# Editing a nanobody against an acyl carrier protein

How do you cover a greasy patch that is ringed with charge? This site on an acyl carrier protein from unclassified Acidobacteriota is mostly helical, with leucine, valine and tyrosine lying among acidic and basic side chains. A binder has to bury the nonpolar surface while leaving the charges access to water or a partner.

Target sequence: MNADEIRTAIRKSVNRITGVAADDIRDTSSYRDDLGLDSLSMLELTVDIEYAFKIKVPEERLATIKTVNDTIQLVQEFLPAQA

Starting nanobody: QVQLQESGGGLVEAGGSLRLSCLGSGLISSLTITGWFRQAPGKEREFVASIFSSTGNTNYADSVKGRFTISRDNAKNTVYLQMSSLKPEDTAVYYCAGFRPYSSPVWGQGTQVTVSS

The two are predicted to dock like this:
């Protein structure tokens, strides 16, 4: 599973939640400051991502997520049984 | 289509307990996650607790850990929030929400919880 697949899933989720065009969602985009997600929207994103990649992320790690890049790295850390 | 209805709210003294119920009109087990949110006047909606339908795994906001417990009774098609050691800061409208991936959440109407000091 490469970063491009993870980025695409995040962009799809954020686009659905916020209406921000997927092309305007950059790795450096801040969920709260740039994309306007609130606590509910962050949970929706988390539900989508955990489902898409079949991962469970500890909630203390979820609290550290501020940008799209943070999410990509976290998903990569928690993906099962990668070679 | 699942519809959710909350009950069990009310007025309670600080340090007291309440149990909220979230009853589904369709199978709650068809939702990936069922959760509780709350909104106090003038504040954003905040996450309280959630439970996975498939595994029973739970998550809690830091502000309620050790005081609130989410649970599920599939036979009664109900998700519960047991609230203990209540504080005035817990005063809010409590909403039950159901989540499916890549779909908008489904919401109940809310139930008021008021904690007096």
């Amino acid at each position: 599973m490469n970063a491009d697949e993870i980025r695409t899933a995040i962009r799809k989720s954020v686009n659905r939640i916020t209406g921000v065009a997927a092309d305007d969602i950059r790795d450096t985009s801040s969920y709260r400051d740039d994309l306007g997600l609130d606590s509910l929207s962050m949970l929706e994103l988390t539900v989508d991502i955990e489902y898409a990649f079949k991962i469970k992320v500890p909630e203390e790690r979820l609290a550290t997520i501020k940008t799209v890049n943070d999410t990509i790295q976290l998903v990569q850390e928690f993906l099962p049984a990668q070679a | 289509q699942v519809q959710l209805q909350e009950s069990g709210g009310g007025l309670v003294e600080a340090g007291g307990s309440l149990r909220l119920s979230c009853l589904g009109s369709g199978l709650i087990s068809s939702l990936t996650i069922t959760g509780w949110f709350r909104q106090a006047p003038g504040k954003e909606r905040e996450f309280v607790a959630s439970i996975f339908s498939s595994t029973g795994n739970t998550n809690y906001a830091d502000s309620v850990k050790g005081r609130f417990t989410i649970s599920r009774d599939n036979a009664k098609n109900t998700v519960y929030l047991q609230m203990s050691s209540l504080k005035p800061e817990d005063t809010a409208v409590y909403y039950c929400a159901g989540f499916r991936p890549y779909s908008s959440p489904v919401w109940g109407q809310g139930t008021q919880v008021t904690v007096s000091s």

Every structure and binding effect here comes from computation rather than measurement. Numbering runs sequentially along each chain, without an antibody scheme. Edits always refer to the nanobody, whose binding loops are CDR1, CDR2 and CDR3.

## p.Ser104Ala + p.Pro105Glu

What do alanine and glutamate do at the end of CDR3? Predicted binding is much weaker than for the starting design, which stays. Ser104 only grazes target Arg16 and Glu44, while Pro105 rests against that glutamate. The mutant cannot be placed reliably, but swapping a rigid ring for an acid beside another acid is a plausible cause.

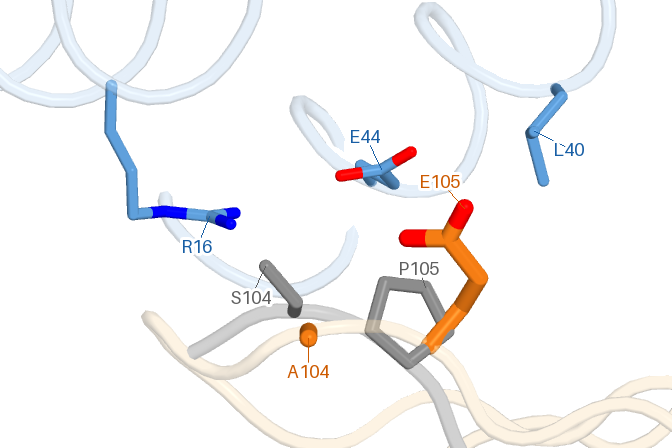
Edits p.Ser104Ala + p.Pro105Glu near target Arg16, Leu40 and Glu44, with old side chains gray, new ones orange and target residues blue. In every panel, a dashed line is a polar contact in that particular model; the text counts only contacts that most of the models share.

## p.Pro101Thr + p.Pro105Gly

How does CDR3 respond to replacing both prolines? This mutant greatly underperforms the start in silico and has no dependable pose. Pro101 normally meets target Tyr51, and Pro105 target Glu44. Proline restricts the backbone, so the loop may lose its shape along with those contacts.

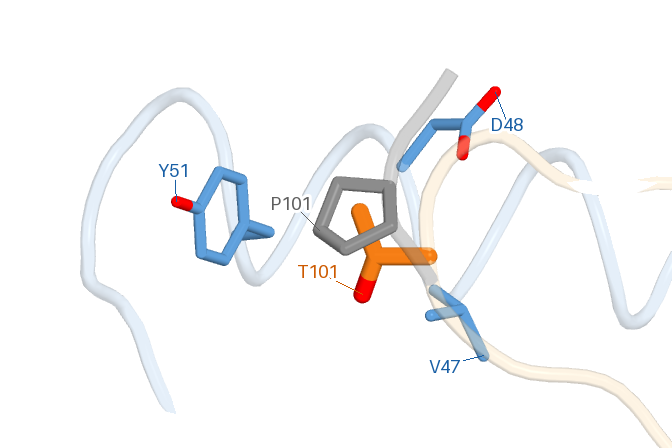
Edit p.Pro101Thr beside target Val47, Asp48 and Tyr51.

## p.Phe52Leu + p.Pro105Asp

What about leucine in CDR2 with aspartate in CDR3? The modelled interaction gets much weaker, leaving the new contacts uncertain. In the starting nanobody, Phe52 only brushes target Glu50 and Lys56, so suspicion falls on the acid introduced near target Glu44. All three mutants lacking Pro105 fare badly, though each carries a second edit.

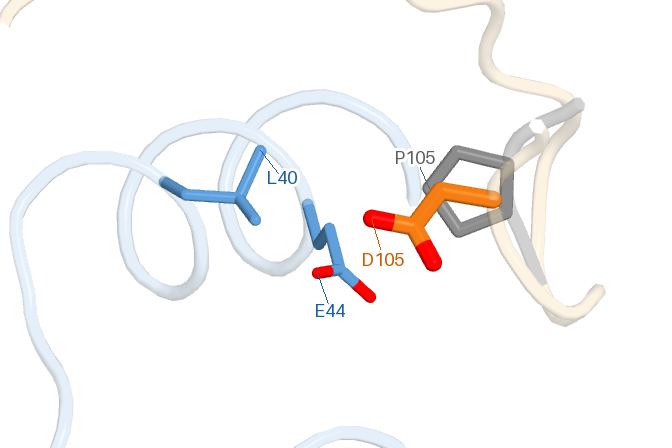
Edit p.Pro105Asp with target Leu40 and Glu44.

## p.Phe99Leu + p.Tyr102Phe

What happens when two CDR3 aromatics are trimmed? Predicted binding is stronger, and both edits are kept. Leu99 retains the old ring's contacts with target Leu40, Leu43 and Glu44 and adds Val47, although the nanobody's Phe37 loses target Leu43.

Like the tyrosine, Phe102 touches target Ser13 and Asp48 and hydrogen bonds to the latter through its backbone. It also reaches target Lys12, Tyr51 and Ala52. Without a hydroxyl, the ring may settle more easily among these helical residues, but either edit could supply the gain.

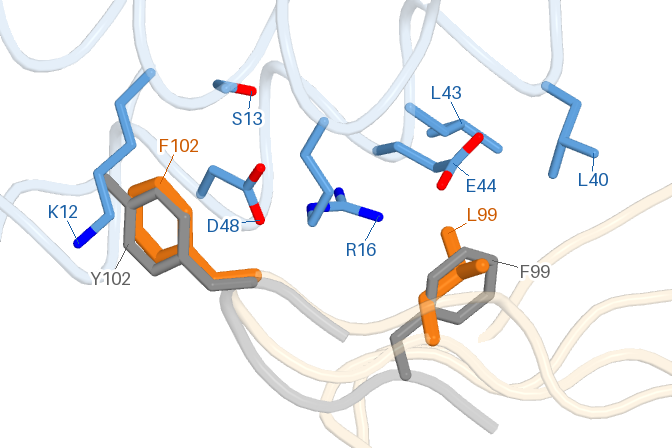
Edits p.Phe99Leu + p.Tyr102Phe among target Lys12, Ser13, Leu40, Leu43, Glu44 and Asp48.

## p.Thr32His + p.Ile33Ala

What if one CDR1 residue grows while its neighbour shrinks? The mutant outperforms the best design so far in silico and replaces it. Both old residues lie against target Val47. His32 keeps that contact and adds a hydrogen bond to target Glu50, while Ala33 hardly reaches the valine.

Histidine's flat, polar ring seems suited to this border between grease and charge. The nanobody may also settle differently, since its Phe47, Ser50 and Phe52 gain contacts with target Ser39, Leu43 and Thr46, respectively.

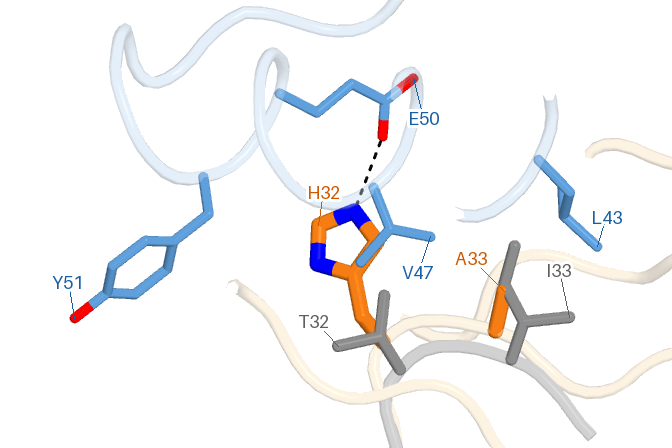
Edits p.Thr32His + p.Ile33Ala near target Leu43, Val47, Glu50 and Tyr51.

## p.Asn59Ile + p.Leu99Gly

How do isoleucine in CDR2 and glycine in CDR3 fare? Predicted binding is far weaker, and no trustworthy pose emerges. Before the edits, Asn59 touches target Glu59 and Leu99 covers target Leu43 and Glu44. Glycine probably leaves a gap over the nonpolar patch, and isoleucine may be a poor neighbour for an acid.

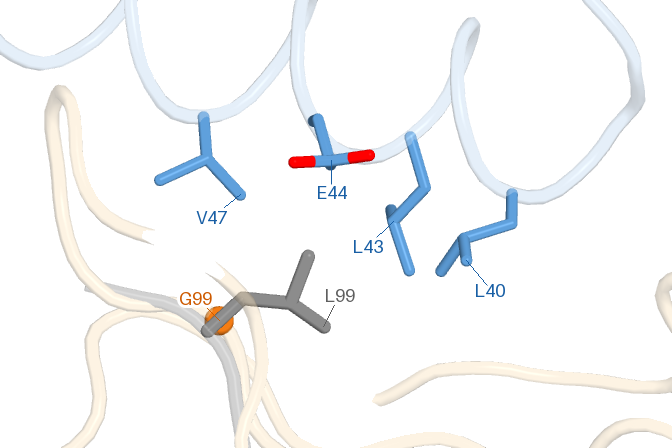
Edit p.Leu99Gly over target Leu40, Leu43, Glu44 and Val47.

## p.Phe52Val + p.Phe102Glu

What follows from exchanging phenylalanines in CDR2 and CDR3? The modelled interaction gets far weaker. Val52 loses the ring's contacts with target Leu43, Thr46 and Glu50. Glu102 keeps the backbone bond to target Asp48 and forms a salt bridge with target Lys12, but gives up broad packing. The ion pair apparently cannot repay the loss of two rings.

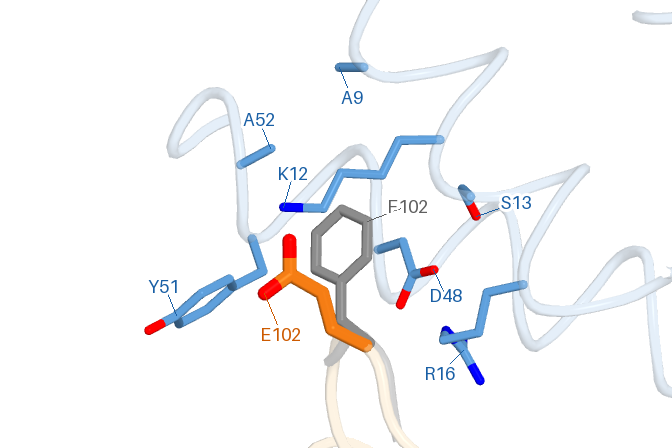
Edit p.Phe102Glu amid target Lys12, Ser13, Asp48, Tyr51 and Ala52.

## p.Thr55Ser + p.Ser104Pro

Does it matter if CDR2 loses a methyl group and CDR3 gains a proline? The modelled interaction gets stronger, making this the best design so far. Locally, little changes: Ser55 still meets target Lys56, and Pro104 still only skims target Arg16. Elsewhere, nanobody Phe52 gains target Val47 and Leu99 loses target Glu44. Proline might steady the loop, but the contacts offer no clear explanation.

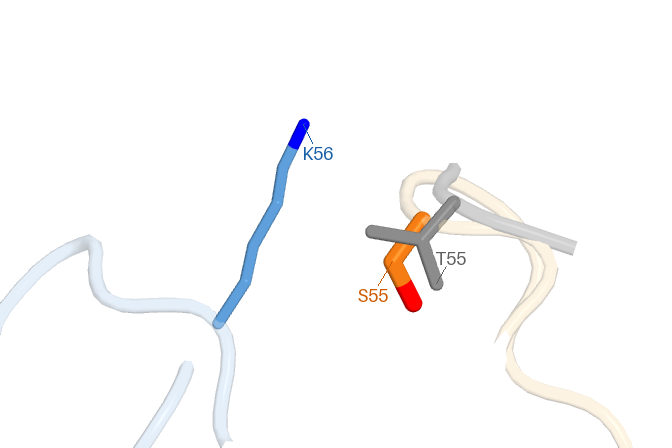
Edit p.Thr55Ser beside target Lys56.

## p.Thr34Asn + p.Asn59Gln

What do a new amide in CDR1 and a longer one in CDR2 change? Predicted binding is about the same, so neither is kept. Position 34 has no lasting target contact either way, and position 59 shifts from target Glu59 to Leu62. Nanobody Leu99 regains target Glu44 while His32 loses packing against target Glu50, changes that may cancel.

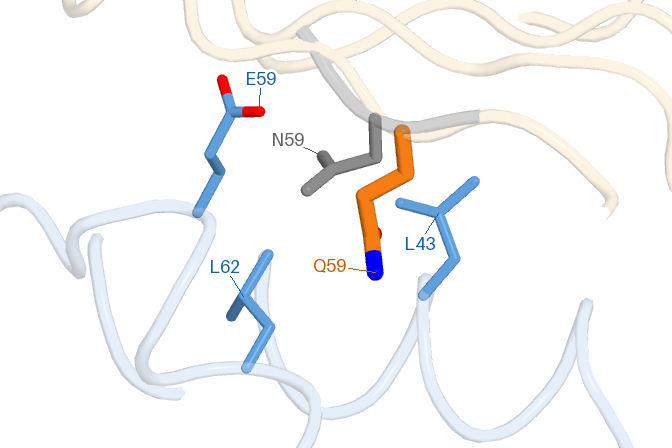
Edit p.Asn59Gln with target Leu43, Glu59 and Leu62.

## p.Ala33Asp + p.Ser103Gln

How is aspartate in CDR1 received alongside glutamine in CDR3? The pair underperforms badly in silico. Asp33 sits more snugly on target Val47 than alanine does, but brings negative charge close to target Glu50, and His32 loses its hydrogen bond and packing there. Gln103 preserves the backbone bond to target Arg16, so repulsion at Asp33 is the likelier cause.

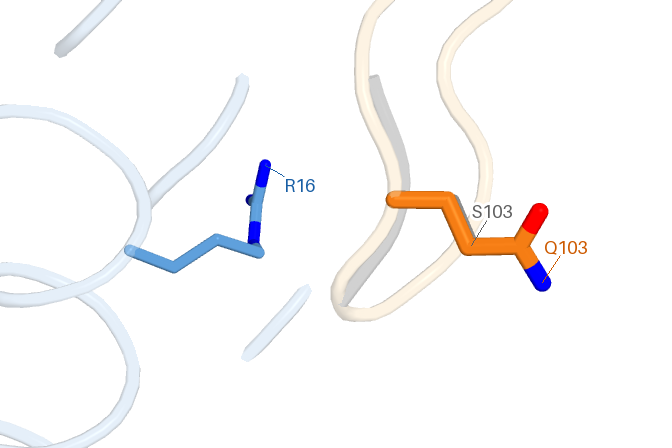
Edit p.Ser103Gln next to target Arg16.

## p.Ser50Trp + p.Asn59Lys

What comes of adding bulk and positive charge to CDR2? Predicted binding is much weaker. Trp50 and Lys59 keep their predecessors' target partners, Leu43 and Glu59, with no salt bridge appearing. Although Leu99 regains target Glu44, Phe52 loses target Val47 and Glu50, and His32 also loses packing against the latter. Tryptophan may be wedging the surfaces apart.

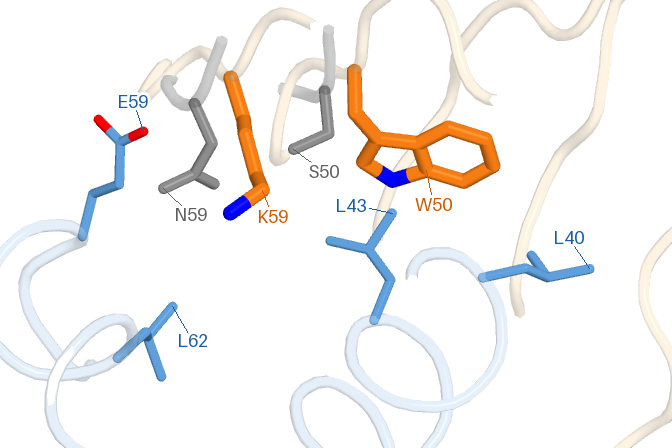
Edits p.Ser50Trp + p.Asn59Lys near target Leu40, Leu43, Glu59 and Leu62.

## p.Ser53Thr + p.Asn59Gln

Do two conservative CDR2 edits shift the balance? The mutant roughly ties the best design so far in silico and is set aside. Neither serine nor threonine at 53 holds on to the target, and Gln59 again trades target Glu59 for Leu62, seemingly an even exchange.

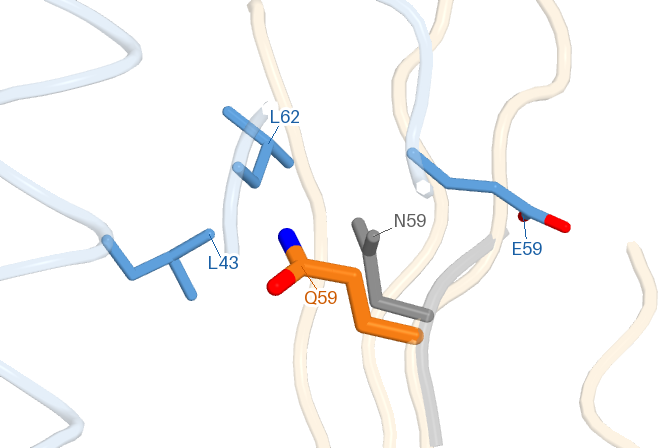
Edit p.Asn59Gln alongside target Leu43, Glu59 and Leu62.

## p.Ser53Thr + p.Ser54Glu

And if that threonine comes with glutamate next door? The modelled interaction is essentially unchanged, and the edits are dropped. Thr53 still has no stable partner, Glu54 forfeits serine's hydrogen bond to target Lys56, and Phe52 loses target Val47. That bond may be worth little, perhaps because water can replace it.

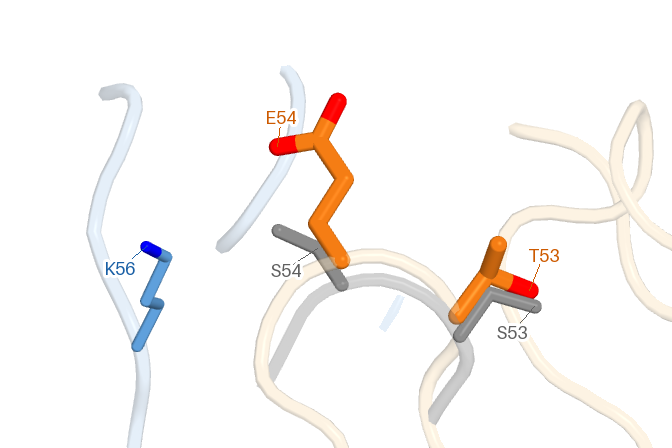
Edits p.Ser53Thr + p.Ser54Glu near target Lys56.

## p.Thr58Ala + p.Pro101Ser

What do smaller residues in CDR2 and CDR3 bring? Predicted binding is far weaker. Position 58 stays at the fringe of target Glu59. Pro101 spans target Val47 and Tyr51, whereas serine reaches only the tyrosine, and His32 loses its bond and packing with target Glu50. The proline may therefore help position CDR1 as well as its own loop.

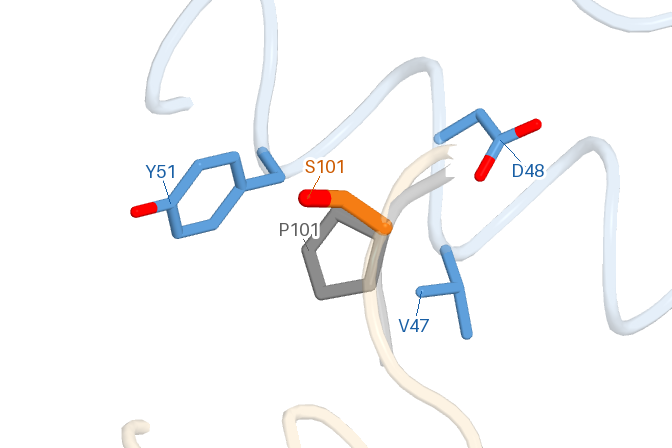
Edit p.Pro101Ser with target Val47, Asp48 and Tyr51.

## p.Thr34Asn + p.Ser53Thr

How do these CDR1 and CDR2 edits behave together? Predicted binding holds level, and the best design so far stands. Neither position engages the target consistently before or after, which fits the result, though Leu99 recovers target Glu44.

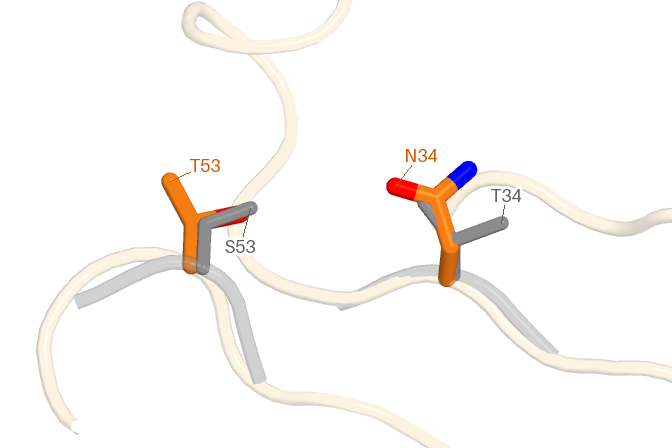
Edits p.Thr34Asn + p.Ser53Thr, with no target residue close enough to draw.

## p.Asn59Asp + p.Ser103Gly

What about an acid in CDR2 and glycine in CDR3? The modelled interaction gets weaker. Asp59 still touches target Glu59, and Gly103 keeps the backbone bond to target Arg16, so lost contacts do not explain it. Repulsion between the acids or a floppier loop could.

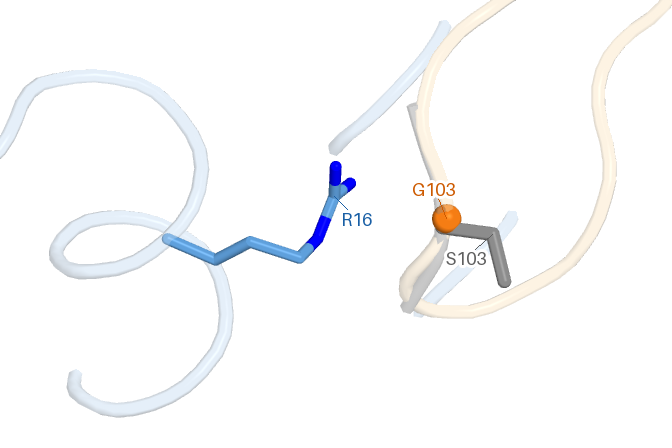
Edit p.Ser103Gly beside target Arg16.

## p.Ser55Thr + p.Phe102Tyr

What happens when these CDR2 and CDR3 positions revert to their starting residues? The mutant underperforms the best design so far in silico. Thr55 stays against target Lys56. Tyr102 gains a hydrogen bond to the backbone of target Ala9 and loses target Ala52, keeping its other contacts. The new bond may not cover the cost of pulling a hydroxyl from water, though the threonine could also contribute.

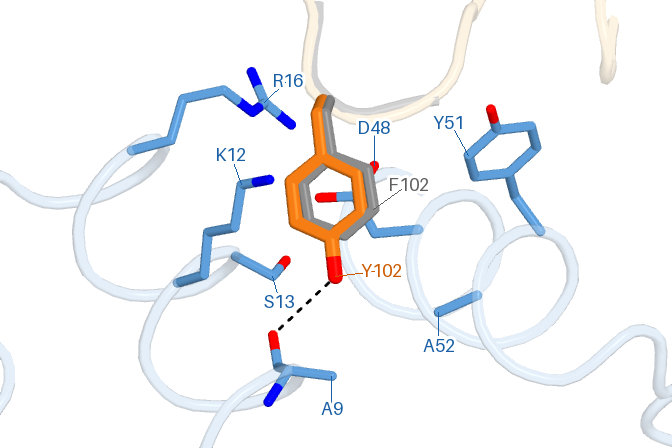
Edit p.Phe102Tyr among target Ala9, Lys12, Ser13, Asp48, Tyr51 and Ala52.

## The resulting design

The overall best carries p.Thr32His + p.Ile33Ala + p.Thr55Ser + p.Phe99Leu + p.Tyr102Phe + p.Ser104Pro. Its predicted binding is far stronger than the start's, and its interface is modelled with confidence.

Final sequence: QVQLQESGGGLVEAGGSLRLSCLGSGLISSLHATGWFRQAPGKEREFVASIFSSSGNTNYADSVKGRFTISRDNAKNTVYLQMSSLKPEDTAVYYCAGLRPFSPPVWGQGTQVTVSS

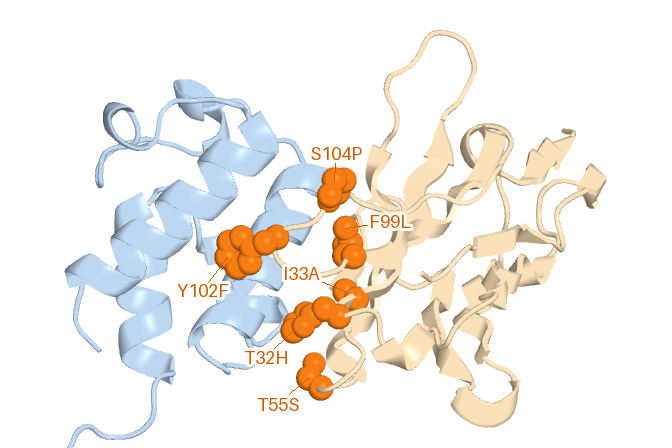
The whole final complex, with the target pale blue, the nanobody pale orange and side chains that differ from the start as orange spheres.

## What does this target want from a binder?

Because the edits come in pairs, preferences at single positions are inferences. The predictions favor nonpolar cover for target Leu43, Val47 and Tyr51, supplied by the nanobody's aromatic Phe52, aliphatic Leu99 and rigid Pro101. Its Phe37, Pro105 and Trp107 cover target Leu40, while the plain ring of Phe102 spans target Lys12, Ser13, Asp48, Tyr51 and Ala52.

At the charged rim, they favor a hydrogen-bonding ring at nanobody position 32 for target Glu50, plus backbone bonds from 102 and 103 to target Asp48 and Arg16. Small residues appear to suit nanobody positions 33 and 50, and a neutral amide suits 59, while 34, 53 and 54 tolerate the replacements tried.

The predictions argue against removing the nanobody's Pro101 or Pro105, stripping the large nonpolar side chains from 52, 99 or 102, crowding position 50, and placing acids beside target Glu44, Glu50 or Glu59.